Client: How does a small protein cover exposed hydrophobic side chains while also satisfying the charged and polar groups around them? That is the problem at this site on a Uma2 family endonuclease (restriction endonuclease fold) from Terriglobus.

The target sequence is: MATTVHIPVSEYLRSSYEPDCDYVDGDLEERYLGEEWHSAVQGAISAIFYMHRKEWLLRALPEQRVQVSSTRFRVPDVCVVPSEKPFTGILTDPPVLCVEVLSPEDRFQRVVTRAQEYLHMGVPNIWIIDPKSRECWVLDASGGALPMVDEAFTIPGTPVGLTIADIFEEIDSAPKA

The starting minibinder, 71 residues long, is: DEELERLFTPAERELLREVERLDVANGESPEEARASIRGFVEAFRAAPPRHRAALLGFLGAWRDTLRRRAQ

Consultant: The structures and the effect of every substitution are computed, not measured. The binder's third and fourth helices cover the target's F108, V111, V112, I128 and W137, while salt bridges reach its R107, D130 and E135. Every residue we discuss numbered above 100 belongs to the target, and the rest belong to the binder.

Client: The binder's F40 rests on the target's F108 and V112, G57 grazes A145, and R68 forms a salt bridge with E135. What happens to binding if we go with F40Y, G57Y and R68F?

Consultant: It is predicted to get much weaker, with no reliable placement on the target. The lost salt bridge or crowding by either tyrosine could be responsible, but this round cannot separate them. The starting design remains our baseline, the best design so far.

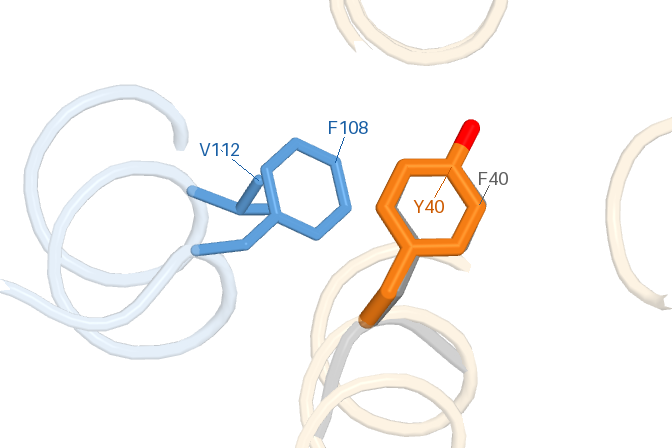
F40Y beside the target's F108 and V112, with the old side chain gray, the new one orange and target residues blue. Throughout, dashed lines are the polar contacts of just the one model drawn; the text follows the consensus of the predictions, so the two can differ.

Client: L59, on helix 4, lies against the target's F108. Does L59Y compromise binding relative to the baseline?

Consultant: Yes, predicted binding falls, so leucine stays. The variant's position is uncertain, but a larger ring bearing a hydroxyl may fit poorly beside F108.

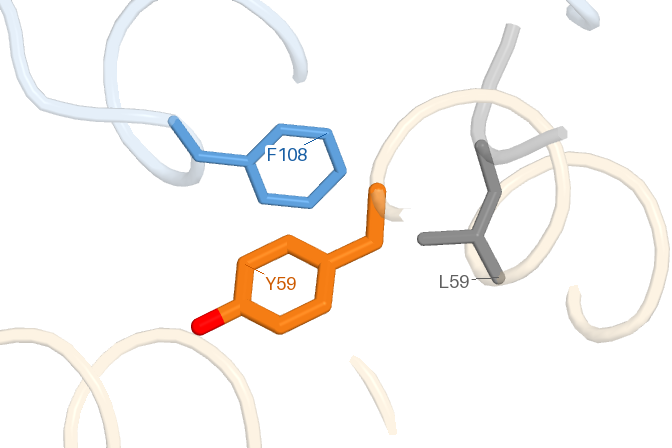
L59Y beside the target's F108.

Client: L55, also on helix 4, only brushes the target's V112 and Q116. Does L55E hurt binding?

Consultant: No, it is predicted to help, and it enters the baseline. E55 hydrogen bonds to Q116 and H120 and lies against both, as well as L119. The binder shifts, bringing F40 against Q116 with a backbone hydrogen bond, while F58 leaves F108 and W137, and T65 loses its hydrogen bond to E135. In this arrangement, the new polar contacts seem to outweigh those losses.

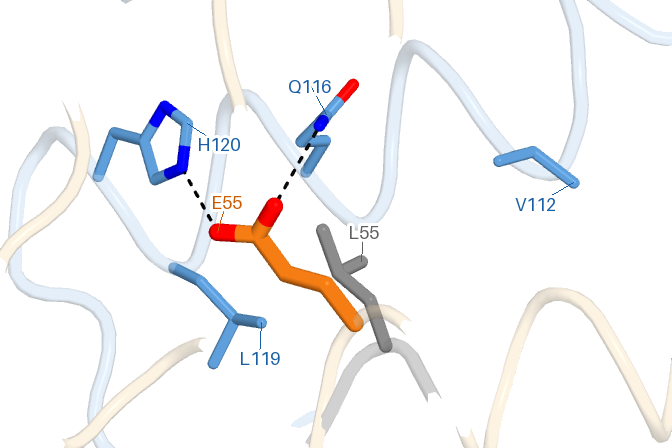
L55E with the target's V112, Q116, L119 and H120.

Client: D23 on helix 2 skims the target's F108, E55 bonds to Q116 and H120, and F58 sits among V111, V112, A115, I128, L139 and A145. What happens with D23V, E55Y and F58V?

Consultant: Modelled binding gets much weaker, and no dependable complex emerges, so we keep the baseline. Valine may underfill the hydrophobic space around position 58, and tyrosine removes the carboxylate at 55, but no substitution can be singled out here.

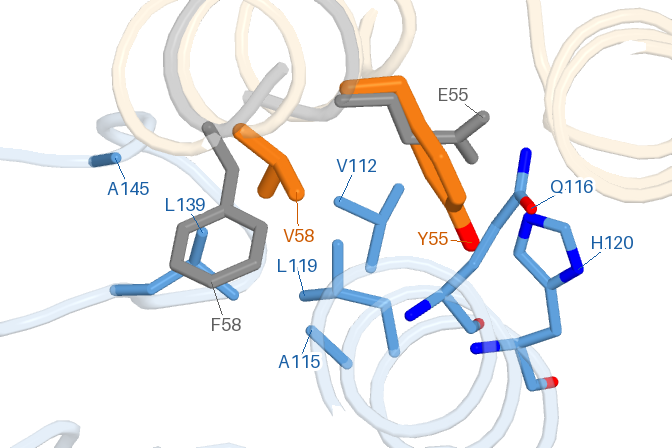
F58V and E55Y with target residues including V112, Q116, H120 and L139.

Client: F44 on helix 3 makes glancing contact with the target's Q116, E55 bonds to Q116 and H120, and R68 pairs with E135. Do F44L, E55I and R68M compromise binding?

Consultant: Yes, severely in the prediction, and all are dropped. There is no trustworthy structure to inspect. Neither isoleucine nor methionine can reproduce the polar interactions it replaces, which may matter, though F44L could also contribute.

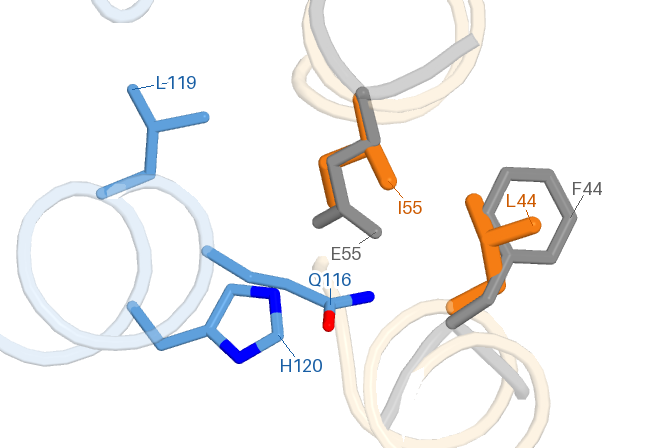
E55I and F44L with the target's Q116, L119 and H120.

Client: D23 has only that faint contact with the target's F108. Does D23F alone hurt binding?

Consultant: Yes, it is predicted to hurt badly, leaving the binder without a clear placement. A ring near F108 sounds attractive, but this baseline may not accommodate it. The aspartate's contacts don't explain so large a loss. We keep D23.

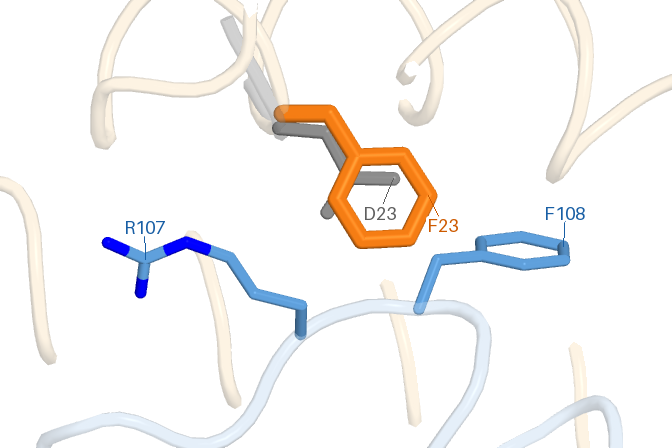
D23F with the target's R107 and F108.

Client: E55 still meets the target's Q116, L119 and H120. What happens if we go with E55Y by itself?

Consultant: Computed binding gets much weaker, and the docking becomes uncertain, so E55 stays. Tyrosine can form hydrogen bonds, but its bulky ring probably cannot place the hydroxyl where the carboxylate sits. This substitution could be enough to account for the earlier result with D23V and F58V.

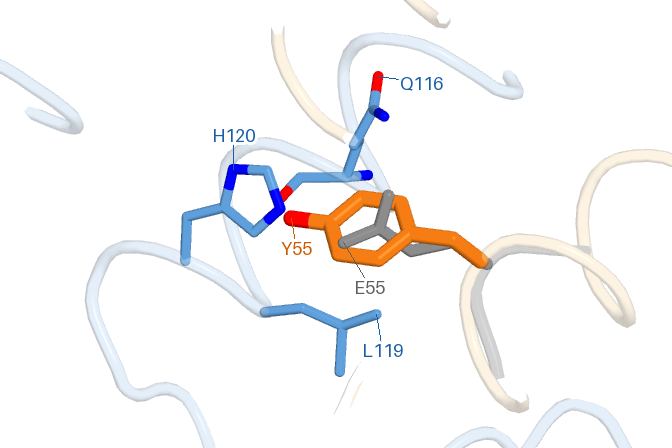
E55Y with the target's Q116, L119 and H120.

Client: H51, early in helix 4, leans on the target's L119. Does H51N compromise binding relative to the baseline?

Consultant: Yes, predicted binding is weaker, so histidine stays. N51 keeps contact with L119 and adds a hydrogen bond to its backbone, but E55 no longer rests against Q116. The added bond may not repay the loss of that packing and of histidine's broader surface.

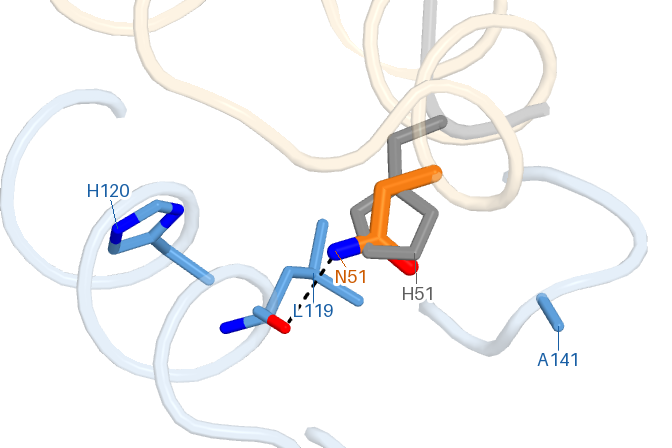
H51N with the target's L119, H120 and A141.

Client: At the other end of that helix, R69 currently hydrogen bonds to the backbone of the target's D106. Does R69F hurt binding?

Consultant: Yes, the expected loss is large, with no convincing complex, and we retain arginine. Phenylalanine's side chain cannot donate that bond, and it probably suits the neighborhood of the acidic D106 and D130 less well than a flexible, positive one.

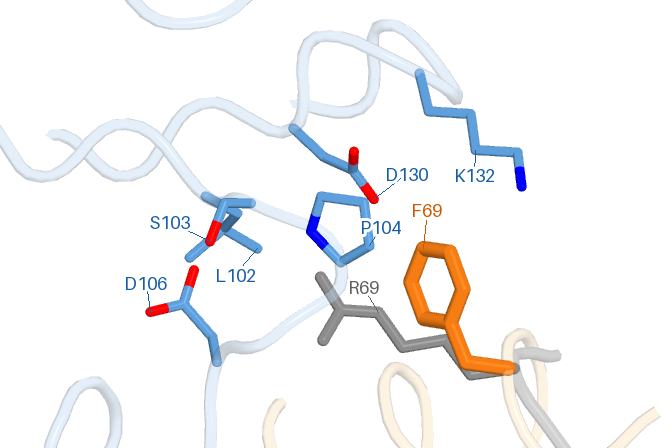
R69F with target residues including P104, D106, D130 and K132.

Client: R50 on helix 4 just reaches the target's A141, and R68 has its salt bridge to E135. What happens with R50Y and R68S?

Consultant: Predicted binding gets much weaker, and the binder's position is unresolved, so neither is kept. Serine is short and uncharged and cannot replace the salt bridge. That is a plausible cause, although R50Y may share the blame.

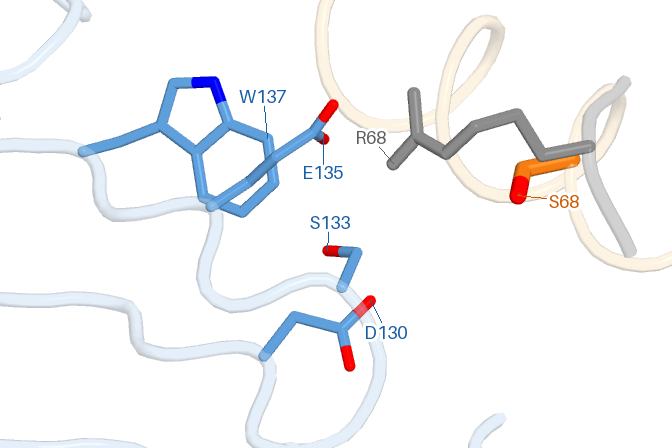
R68S with the target's D130, S133, E135 and W137.

Client: S36 on helix 3 sits against the target's Q109. Does S36R compromise binding?

Consultant: Yes, modelled binding drops sharply, with no reliable arrangement, and the baseline stands. Arginine may be too long for this spot, and its charge could be unwelcome near the target's R107.

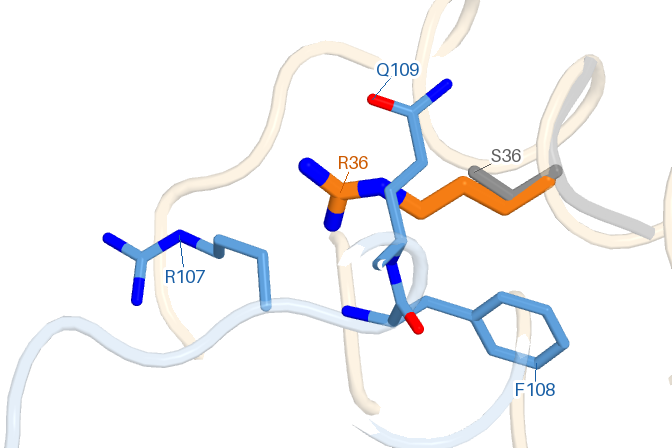
S36R with the target's R107, F108 and Q109.

Client: S36 still touches the target's Q109, while A54 on helix 4 meets G144. Do S36N and A54V hurt binding?

Consultant: No, they are predicted to help greatly, and both join the baseline. N36 hydrogen bonds to Q109 and rests on F108. V54 keeps G144 and also reaches L119, L139 and A145. Modest enlargements seem to fill available space with suitable chemistry, although neither can take the credit alone. The gain comes despite R69 now lying near the like-charged R107.

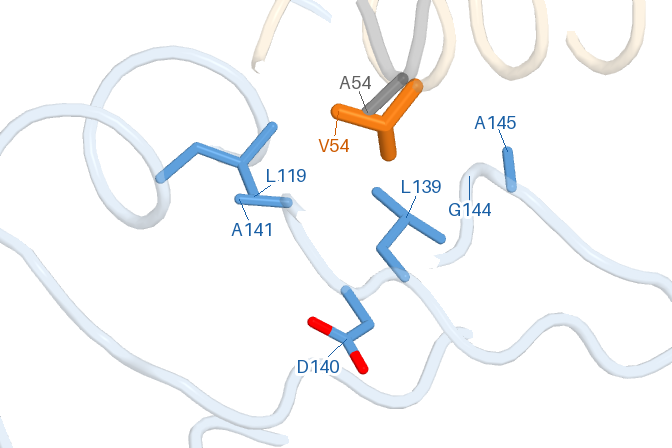
A54V with target residues including L119, L139, G144 and A145.

Client: E32 on helix 3 now just brushes the target's Q109, and V54 sits among L119, L139, G144 and A145. What happens if we go with E32N and V54N?

Consultant: Computed binding gets much weaker, and no credible placement remains, so we discard both. A polar amide probably fits poorly between the target's leucines, while removing a negative charge near R107 may also be costly.

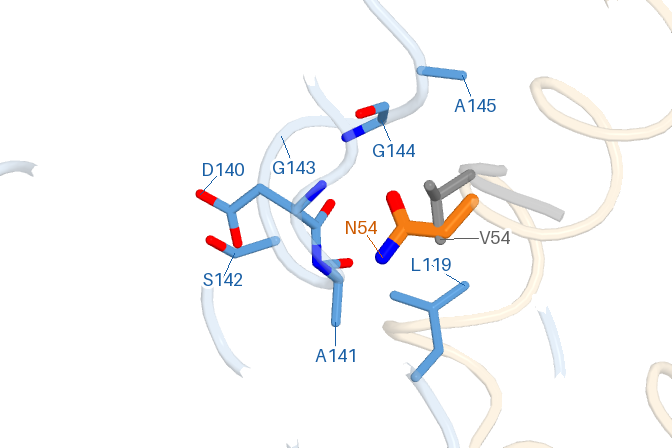
V54N with target residues including L119, A141, G144 and A145.

Client: R50 remains in light contact with the target's A141, and R68 remains paired with E135. Do R50K and R68D compromise binding?

Consultant: Yes, heavily, according to the prediction, and neither carries forward. The complex is too uncertain to read. Lysine preserves the charge at 50, whereas aspartate puts a negative charge near E135, so R68D is the likelier cause, though it isn't isolated.

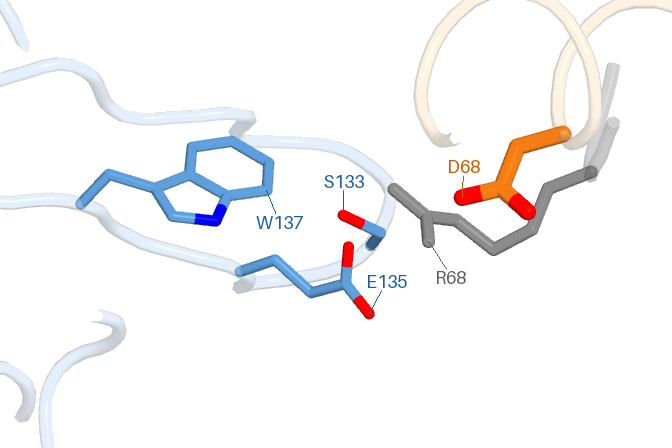
R68D with the target's S133, E135 and W137.

Client: N26 on helix 2 makes a backbone hydrogen bond to the target's R107, and the loop residue E28 lies against that arginine. N36 engages F108 and Q109. Do N26Y, E28D and N36Q hurt binding?

Consultant: Yes, predicted binding suffers greatly, without a well-defined complex, and the baseline holds. Even conservative substitutions alter reach: glutamine may overshoot Q109, and aspartate may fall short of R107. The bulk of Y26 is another possible cause.

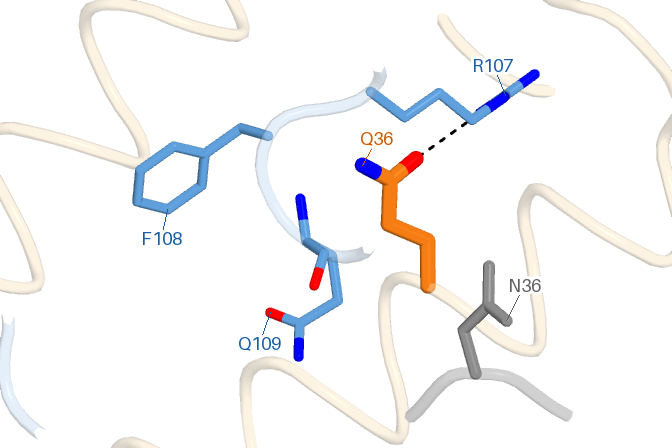
N36Q with the target's R107, F108 and Q109.

Client: G27, in the binder's loop, has no lasting target contact, and E32 grazes Q109. What happens with G27I and E32H?

Consultant: Binding is expected to get much weaker, and the placement is unreliable, so both are dropped. The direct contacts explain little. The loop may need glycine's backbone freedom, or the charge of E32 may matter near R107.

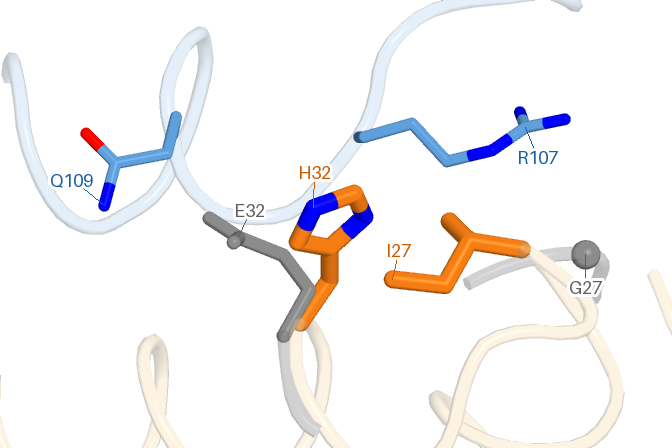
E32H and G27I with the target's R107 and Q109.

Client: E42 on helix 3 and G60 on helix 4 have no persistent target contacts, while E55 bonds to Q116 and H120. Do E42D, E55L and G60A compromise binding relative to the baseline?

Consultant: No, they are a predicted improvement, and all carry forward. The restored L55 only skims V112, Q116 and L119, and D42 and A60 stay off the target. The binder shifts: F58 regains F108, V19 and D23 lose it, and N36 trades its earlier Q109 bond for bonds to the backbone of F108 and Q109. Alanine may steady helix 4, but its effect isn't isolated. The E55 hydrogen bonds appear dispensable in this setting.

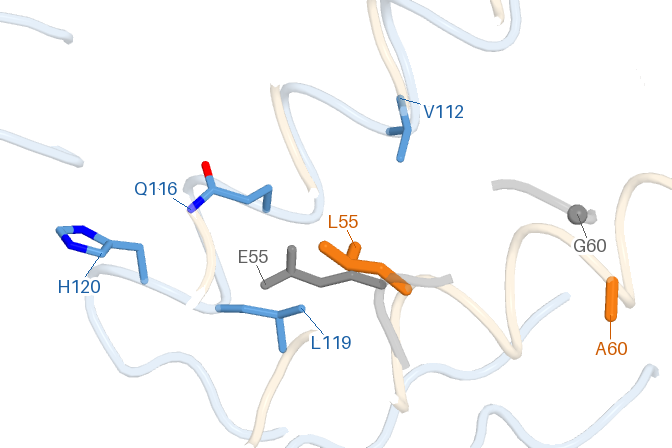
E55L and G60A with the target's V112, Q116, L119 and H120.

Client: E5 on helix 1 makes no regular target contact, and now neither does D23. W62 on helix 4 lies against the target's F108 and W137. Do E5R, D23F and W62Y hurt binding?

Consultant: No, together they help modelled binding, and all are kept. F23 rests on F108, Y62 preserves contact with F108 and W137, and R5 stays off the interface. R69 gains a hydrogen bond to S133, while E28 loses its packing and salt bridge with R107, and V54 leaves G144. D23F alone is strongly disfavored in the earlier baseline, so the shifted binder or the smaller ring at 62 may be making room for it.

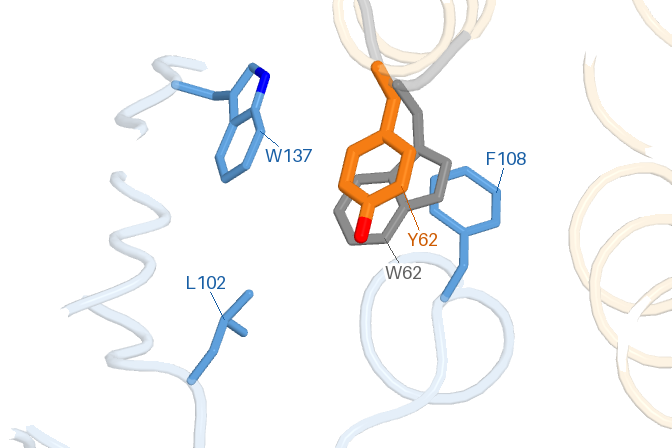
W62Y with the target's L102, F108 and W137.

Client: Which design comes out best overall?

Consultant: That one, which is predicted to bind far better than the start and has a confidently modelled interface. It carries E5R, D23F, S36N, E42D, A54V, G60A and W62Y, with position 55 back at leucine.

Its sequence is: DEELRRLFTPAERELLREVERLFVANGESPEEARANIRGFVDAFRAAPPRHRAVLLGFLAAYRDTLRRRAQ

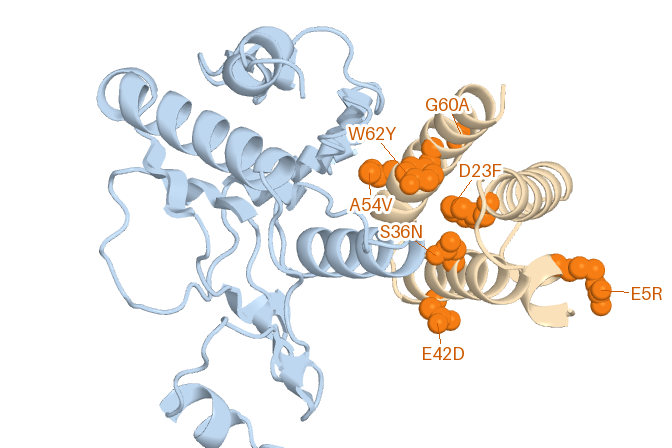
The whole final complex, with the target pale blue, the binder pale orange and side chains that differ from the start as orange spheres.

Client: So what does this target want from a binder?

Consultant: The predictions favor a closely fitted hydrophobic center. The binder's F23, F40, F58, L59 and Y62 surround the target's F108, with F58 extending to V111, I128, W137 and L139. Nearby, they favor a compact hydrophobe at 54 against L139 and histidine at 51 against L119. Position 55 accepts glutamate or leucine, depending on the surrounding sequence.

Around that center, they favor a short amide at 36 for the backbone of F108 and Q109, glutamate at 32 opposite R107, and arginines at 68 and 69 facing E135 and D130.

They disfavor tyrosine at 55 or 59, arginine at 36, asparagine at 51 and phenylalanine at 69, each seen in isolation. Replacing E32 or R68, or making 54 polar, also looks risky, though that evidence comes only from combined substitutions. Phenylalanine at 23 is favored only alongside other changes, so avoid adding bulk near F108 without considering its neighbors.